# Designing an antibody Fv against an Aspergillus protein

The target is the translationally-controlled tumor protein homolog from Aspergillus.

Target sequence: MIIYEDILTGDEIISDTFKLKEVDNVLFECDCRNITKKLNEDIQLDGANPSAEGGDEDAGGDADTVQVLDIVDNFRLQEYPKLEKDEYKKYIKSYMKKILKALEEKGAPKETIDEFKNNAQTGLKRILANYKNYDVFVGESFDGEAMQVLVDYREDGVTPYATFWKHGLKENKV

Starting binder, with heavy (HC) and light (LC) chains each numbered sequentially: VH: QVQLLESGAELARPGASVKLSCKASGYTRRFNYMQWVRQRPGQGLEWIGAIDAGKGTARYSQKFKGKATLTADTSSSTASMQLSSLASEDSAVYYCARQYAPILYWGQGTSVTVSS VL: DIQMTQSPSSLSASLGGKVTITCKANQDIYGLLAWYQHKPGKGPRLLIYYASKLQSGISSRFSGSGSGRDYSFSISNLEPEDAATYYCLQMYSRLRTFGGGTKLEIK

Structure prediction before any mutation:
Amino acid sequence: MIIYEDILTGDEIISDTFKLKEVDNVLFECDCRNITKKLNEDIQLDGANPSAEGGDEDAGGDADTVQVLDIVDNFRLQEYPKLEKDEYKKYIKSYMKKILKALEEKGAPKETIDEFKNNAQTGLKRILANYKNYDVFVGESFDGEAMQVLVDYREDGVTPYATFWKHGLKENKV
Amino acid sequence: QVQLLESGAELARPGASVKLSCKASGYTRRFNYMQWVRQRPGQGLEWIGAIDAGKGTARYSQKFKGKATLTADTSSSTASMQLSSLASEDSAVYYCARQYAPILYWGQGTSVTVSS
Amino acid sequence: DIQMTQSPSSLSASLGGKVTITCKANQDIYGLLAWYQHKPGKGPRLLIYYASKLQSGISSRFSGSGSGRDYSFSISNLEPEDAATYYCLQMYSRLRTFGGGTKLEIK
């Protein structure tokens, strides 16, 4: 099994148990699915007042379920506030520099570095053309300087899919 | 309710080491990131570092590299910070904080006093 | 590392008044900023996150705003319990950074 980690943070992002499709030689896409989870398995602490009981076992009956993306649950991805399009353009310039530096420092093959350099703008154009439709997630460390995972729905309106920067991931065989 | 159970106050001599612990209790279904912060008397809050308990990897602010060592034990939901080569400037209140992004949930603090 | 410059370092104000505290980052942090209240003997208390979003259970007398590098935090209708030290915290980078703090005294 291969775990793909964020090359900047080491956060687990995705694995080869999901079918990754290479796009434009610079992106990965995979289809996701919504899964049903019981609220008791993940404590709702987001914005919660601790004086409001966080739900013990008796509060978590079958009526206490939520829908969550399988990749979000599997890799503990964190919801992230979506940057304005102009802000994303600034972020991505910095991110691309960090990716190139990381590839060079890790001794990545010249072919891999050139693949990123030559295709990054094509990948960015694809993302910007669809930008309004994305929801954004980040890895478990909650680092906005690292990869922002982009989620949208396929043309059928019911199949979620995620987009990743290929060169922002490194393989960890487990 | 999420609670952080911190180790007790420490008295130490210069040059010694101490180990502080922080155990997450209550609704602790995820124990993934623990952060550490200190406040010296009359000073502001200083971020020390964070540990990914699942992978055992830690990140430090530059000031605390070599001073602090973070570890974690997921089976007991306990994070620990060892402070080495203590000096008087290390006298402070030390906090652990559990990350539920974008929110940090803080402990009450552990006092460390370094005196000869 | 991201540096946060918080001002003023101390502030004195009257009950029922209003105060404003600022933080400036040395780079864009895109609104990933929190404001904390800290009183001696207690852990820091979250007031505002994402620059402007009020934490559950926190009075609407507290407010925050800002974008890019420049952020403001205000307390209106000051009460005696508002005497504390206030900190901004950037949450954009995983290497978190506090502002220097603002000690608020109520006269």

None of these binders has been made or tested, so all structures and binding effects are computed predictions.

## Step 1

Q: Say we engineer HC R29P + HC A101G into the starting binder. Gain, loss, or no real change in binding?

A: A predicted gain. In CDR-H1, proline rests against target D42, as arginine does. In CDR-H3, glycine gives up alanine's contact with target F142 and makes a backbone hydrogen bond to target Q78. The binder shifts, and HC Q99 gains a hydrogen bond to the backbone of target S141. A stiffer H1 or a more flexible H3 may improve the fit. Both mutations are carried forward.

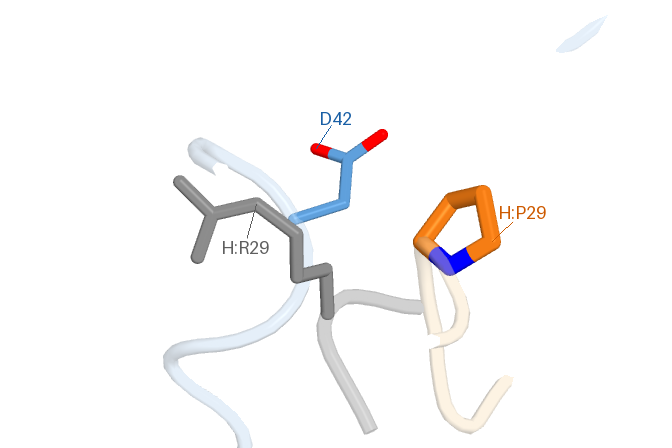
HC R29P near target D42, with the old binder overlaid on the new pose, the old side chain gray, the new one orange and the target blue. Only one of the repeated predictions is pictured each time, with dashes for its possible hydrogen bonds; a bond that most other predictions lack is treated as absent in the text.

## Step 2

Q: Does HC Y27H + HC G101R strengthen or weaken the complex?

A: It is predicted to weaken it. Histidine loses the tyrosine's packing against target I43. Arginine forms a salt bridge with target E79, but the backbone bond to target Q78 goes, as does HC Y33's bond to target D11. A long side chain may suit this part of H3 poorly, though either mutation could be responsible. Neither is kept.

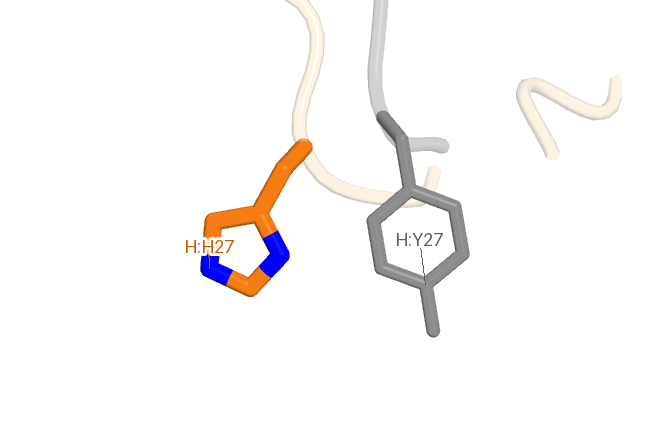
HC Y27H, with the old binder overlaid on the new pose.

## Step 3

Q: After HC Y33N + LC Y30R, how well does this binder bind?

A: Far less well, by prediction. The small asparagine only grazes target E140 and S141 and lacks tyrosine's bond to target D11. In CDR-L1, arginine trades packing against target L83, E87 and Y91 for a salt bridge with E87. The binder moves, losing light-chain links to target K90, G144 and E145. A charge pair may be a poor substitute for a ring on this partly hydrophobic patch. The pair is dropped.

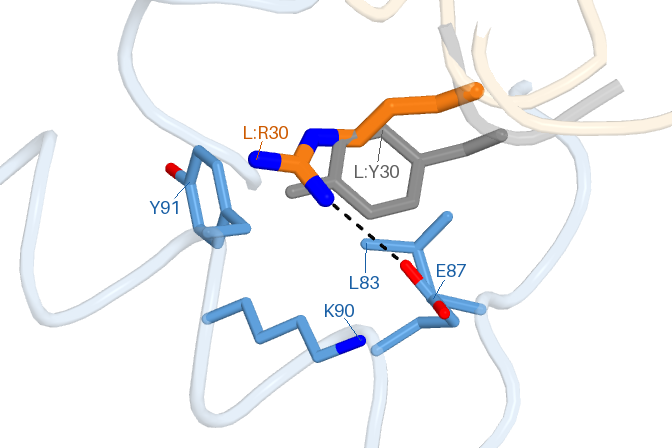
LC Y30R with target L83, E87, K90 and Y91.

## Step 4

Q: What's the likely effect of HC N32D + LC Y50F?

A: A loss in predicted binding, so neither stays. Aspartate gains a salt bridge with target R76, but puts a negative charge beside target E140, asparagine's hydrogen-bond partner. In CDR-L2, phenylalanine preserves the packing against target P81 and F142. Repulsion is a plausible cause, although the missing hydroxyl may also matter.

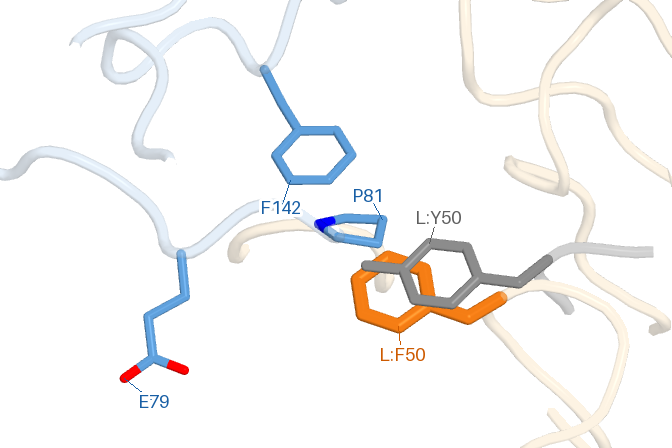
LC Y50F with target E79, P81 and F142.

## Step 5

Q: In short, what is the expected effect of HC N32D + LC Y50G?

A: It is expected to diminish binding greatly. Aspartate again lies by target R76 and E140, while glycine has no ring to lay against target P81 and F142. The binder shifts, and LC D28 loses its salt bridge with target K90. Only LC position 50 differs from step 4, which suggests that its ring is valuable. Both are discarded.

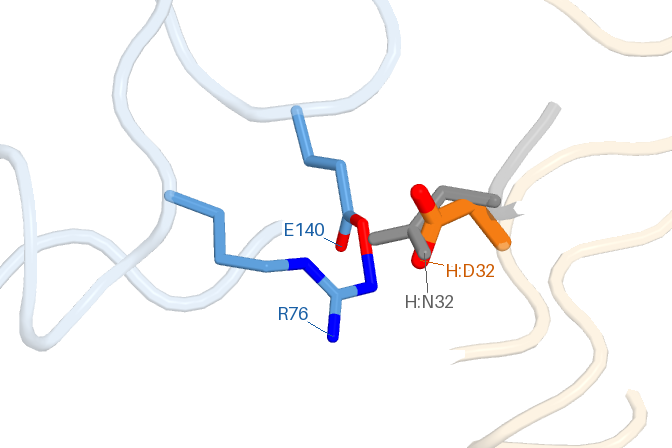
HC N32D with target R76 and E140.

## Step 6

Q: Is complex formation favoured or disfavoured by HC Y27T + LC R94I?

A: Neither; predicted binding is about the same. Threonine loses the contact with target I43. In CDR-L3, isoleucine still touches target D143, but gives up arginine's salt bridge there and its contacts with target L8 and T9. As the binder resettles, LC Y50 bonds to the backbone of target E79. The lost contacts appear dispensable or compensated. The step 1 design remains the best design so far.

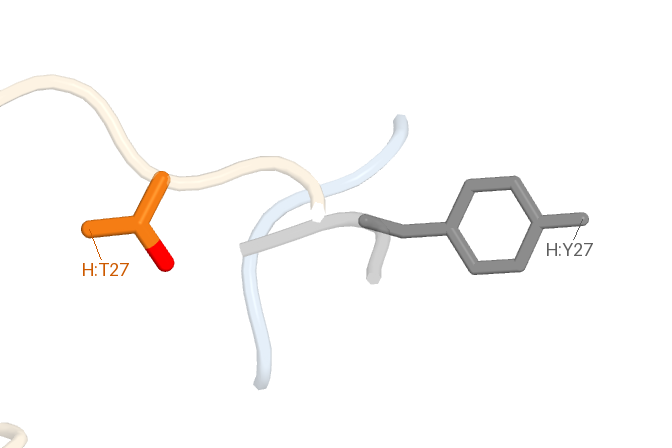
HC Y27T, with the old binder overlaid on the new pose.

## Step 7

Q: Suppose we introduce HC R30S + HC G101P. Gain, loss, or no real change?

A: A predicted loss. Serine removes a like-charge approach to target K37, but also the salt bridge with target D42 and packing against target R76. Proline, which has no backbone NH, lies against target Q78 and F142 without glycine's hydrogen bond. In the altered pose, HC N32 and HC Y33 lose their bonds to target E140 and D11, respectively. New contacts with target T9 and S141 apparently fail to compensate. Neither mutation is kept.

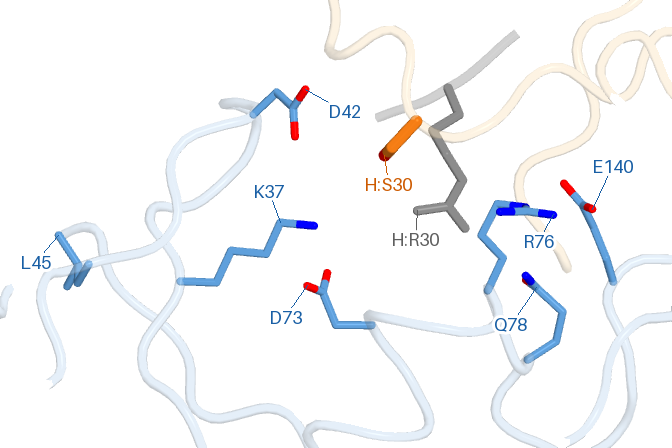
HC R30S amid target residues including K37, D42 and R76.

## Step 8

Q: Does HC Y27V + LC S93T strengthen or weaken the complex?

A: It weakens the modelled complex and is set aside. Valine loses target I43, and threonine touches target E145 without serine's hydrogen bond. The binder moves, gaining a bond from LC Y50 to target E79's backbone but losing one from LC Y92 to target G144's backbone. Since step 6 tolerates losing the I43 contact, the disturbed L3 loop is the likelier cause.

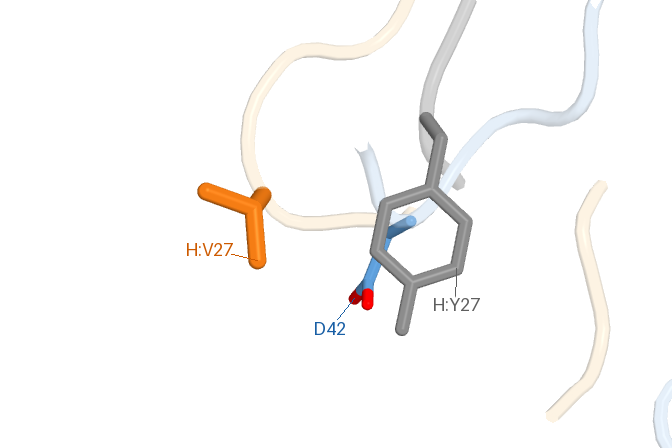
HC Y27V near target D42, with the old binder overlaid on the new pose.

## Step 9

Q: How well does the binder bind after LC R94K + LC R96P?

A: Predicted binding is far poorer, and both are rejected. Beforehand, LC R94 contacts target L8, T9 and D143, and LC R96 hydrogen-bonds to the backbone of target S141 and F142. The mutant cannot be placed reliably on the target, so its contacts are unknown. Proline cannot donate those hydrogen bonds and may distort L3, but lysine could contribute too.

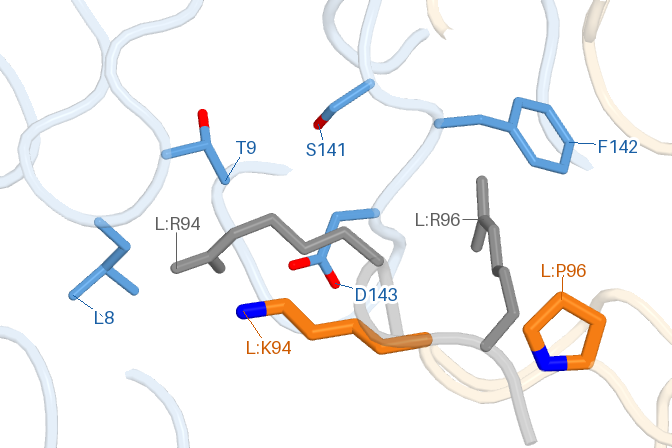
LC R94K + LC R96P with target L8, T9, S141, F142 and D143.

## Step 10

Q: What's the likely effect of HC Y27R + LC R94K?

A: A large predicted loss. The new arginine finds no lasting partner in place of target I43. Lysine keeps the positive charge yet merely touches target D143, without the salt bridge or the contacts with target L8 and T9. Step 6 tolerates similar losses, so these alone do not explain the result. The changed pose, which costs LC Y92 a bond to target G144's backbone, may matter more. Neither is retained.

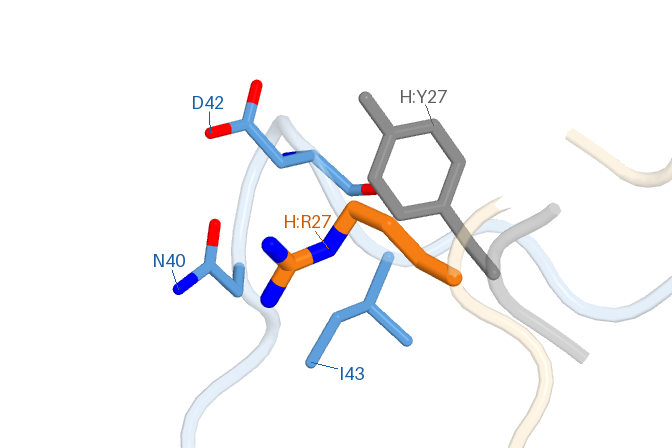
HC Y27R near target N40, D42 and I43, with the old binder overlaid on the new pose.

## Step 11

Q: Briefly, what should we expect from HC N32R + LC Y50W?

A: Binding is expected to fall sharply. Arginine pairs with target E140 but sits near the positive target R76, mirroring aspartate's problem. The bulkier tryptophan covers target E79, Y80 and P81 but leaves F142, and L3 loses hydrogen bonds to target G144 and E145. Charge, bulk or both may be responsible. The pair is dropped.

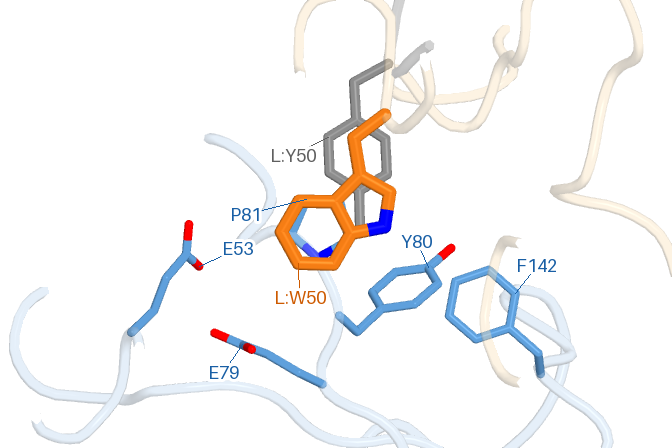
LC Y50W with target E53, E79, Y80, P81 and F142.

## Step 12

Q: Does HC G26D + HC Y27F favour or disfavour complex formation?

A: Neither, according to the prediction. HC position 26 has no persistent target contact before or after, and phenylalanine loses tyrosine's contact with target I43. This edge of H1 seems to contribute little directly. The best design so far is unchanged.

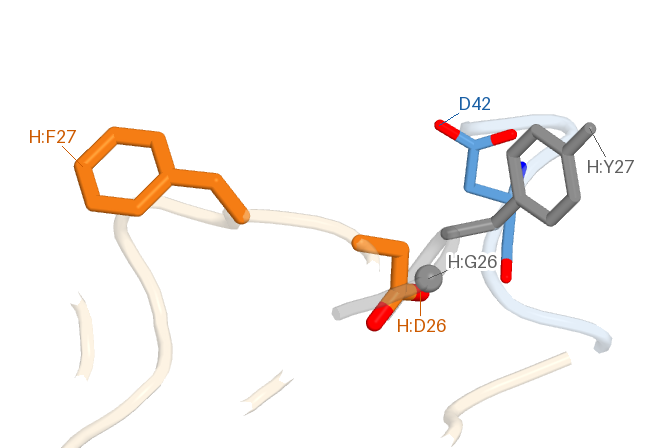
HC G26D + HC Y27F near target D42, with the old binder overlaid on the new pose.

## Step 13

Q: Say we build in LC Y30F + LC R94S. Gain, loss, or no real change?

A: A predicted gain. Phenylalanine keeps the ring against target L83, E87 and Y91 and adds K90. Serine gives up arginine's salt bridge and its reach to target L8 and T9, but hydrogen-bonds to target D143 through both backbone and side chain.

The binder shifts: HC R59 now forms a salt bridge with target D143, HC N32 bonds to target R76, and HC Y100 meets target N49, while HC Y33 loses its bond to target D11. The smaller side chains may let both chains seat better, though neither mutation can be credited alone. Both join the best design so far.

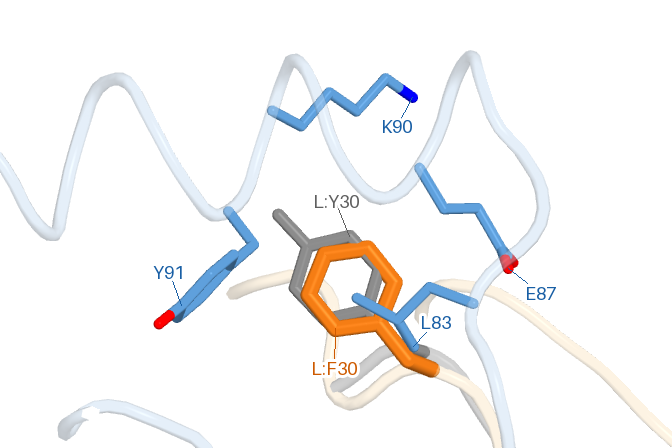
LC Y30F with target L83, E87, K90 and Y91.

## Step 14

Q: Does HC K55T + LC S94N strengthen or weaken the complex?

A: It is predicted to do neither. In CDR-H2, threonine exchanges a salt bridge with target E5 for packing against target E12. Asparagine hydrogen-bonds to target S141 and D143. HC R59 switches from target D143 to target T9's backbone, and HC N32 loses its bond to target R76. The exchanges seem to balance, and the step 13 design stays.

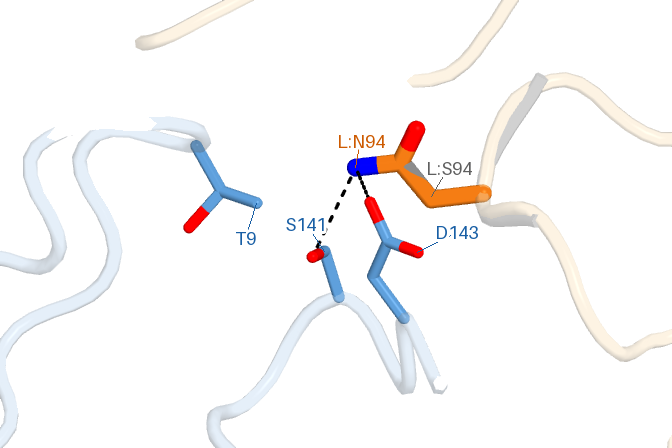
LC S94N with target T9, S141 and D143.

## Step 15

Q: After HC Y27F + HC Y33D, how well does this binder bind?

A: About as well as before, by prediction. Phenylalanine reaches target Q44 and L45, whereas the tyrosine it replaces now has no stable contact. Aspartate only skims target E140 and S141, where HC Y33 packs. HC R59's salt bridge and HC Y100's contact with target N49 also go. The new packing may offset these losses, or they may be minor. Neither mutation is adopted.

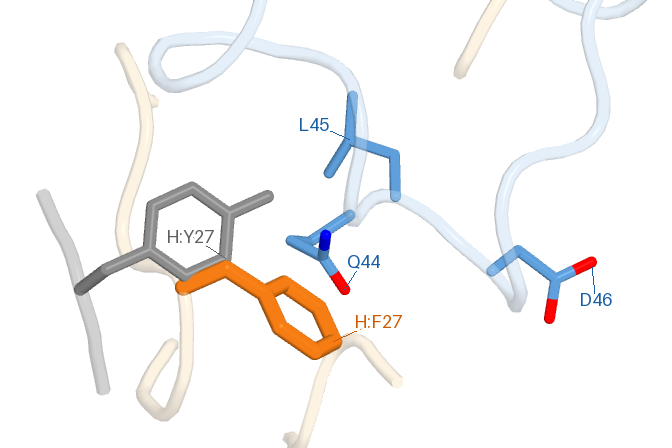
HC Y27F with target Q44, L45 and D46.

## Step 16

Q: What's the likely effect of HC Q99R + LC L32I?

A: No real change in predicted binding. Arginine keeps the bond to target E140's backbone, loses that to S141, and adds a bond to target Q78 and packing against F142. Isoleucine holds target Y80 and P81 but releases F142. Heavy-chain links to target R76 and N49 go, as does HC G101's bond to Q78. Arginine may be covering for contacts that others lose. The best design so far stands.

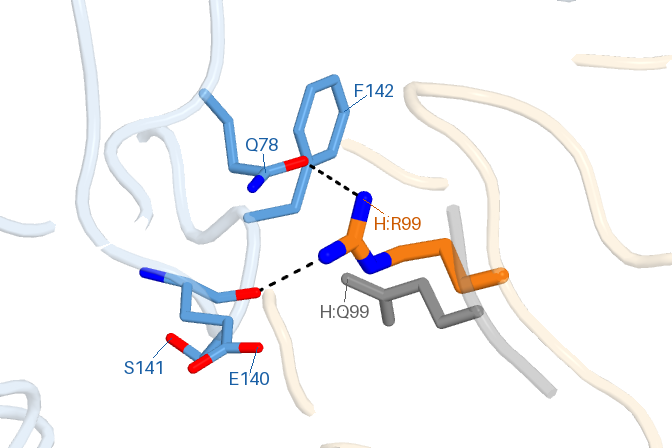
HC Q99R with target Q78, E140, S141 and F142.

## Step 17

Q: Is complex formation favoured or disfavoured by LC F30A + LC Y50K?

A: Strongly disfavoured in the prediction. Alanine only brushes target P81 and L83, giving up the ring's broad contact with target L83, E87, K90 and Y91. Lysine fails to replace the packing against target P81 and F142. The binder moves, losing heavy-chain contacts with target R76 and N49. Removing both aromatic surfaces plausibly explains the drop, and neither mutation is kept.

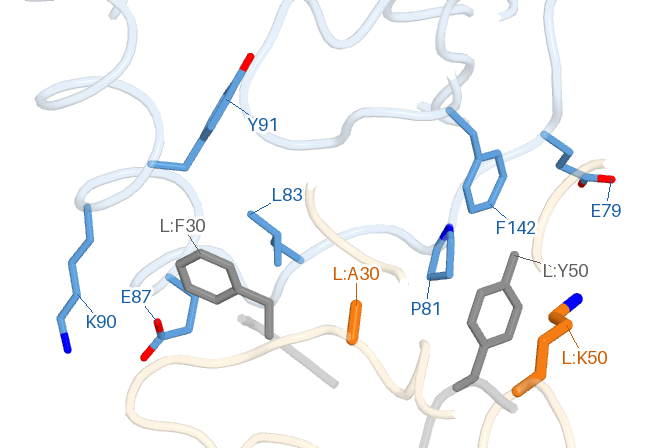
LC F30A + LC Y50K with target residues including P81, L83, Y91 and F142.

## What this target wants from a binder

The best design overall comes from step 13 and carries HC R29P + HC A101G + LC Y30F + LC R94S. It is predicted to bind far better than the starting binder, with a confidently modelled interface.

Final sequence: VH: QVQLLESGAELARPGASVKLSCKASGYTPRFNYMQWVRQRPGQGLEWIGAIDAGKGTARYSQKFKGKATLTADTSSSTASMQLSSLASEDSAVYYCARQYGPILYWGQGTSVTVSS VL: DIQMTQSPSSLSASLGGKVTITCKANQDIFGLLAWYQHKPGKGPRLLIYYASKLQSGISSRFSGSGSGRDYSFSISNLEPEDAATYYCLQMYSSLRTFGGGTKLEIK

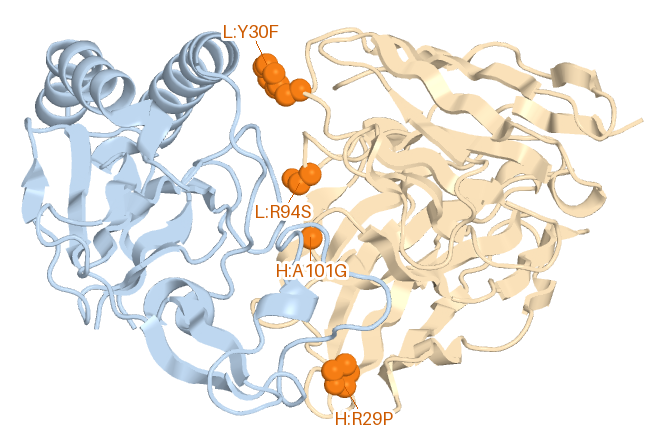
The final complex, with the target pale blue, the binder pale orange and side chains that differ from the start as orange spheres.

Because the mutations come in pairs, most single-position preferences are inferences. On the light chain, the predictions favour aromatic rings at LC 30, against target L83, E87, K90 and Y91, and at LC 50, against target P81 and F142. In L3 they favour hydrogen bonding along target S141 to E145, supplied by LC Y92, LC S93, LC R96 and a small polar residue, serine or asparagine, at LC 94.

On the heavy chain, they favour proline at HC 29 together with glycine at HC 101, and a neutral asparagine at HC 32 that can bond to both target R76 and E140.

The predictions argue against either charge at HC 32, arginine or proline at HC 101, ring removal at LC 30 or LC 50, and tryptophan at LC 50. Designs with threonine at LC 93, lysine at LC 94 or proline at LC 96 also fare worse. A new salt bridge is no assurance of better predicted binding when it costs existing packing or hydrogen bonds.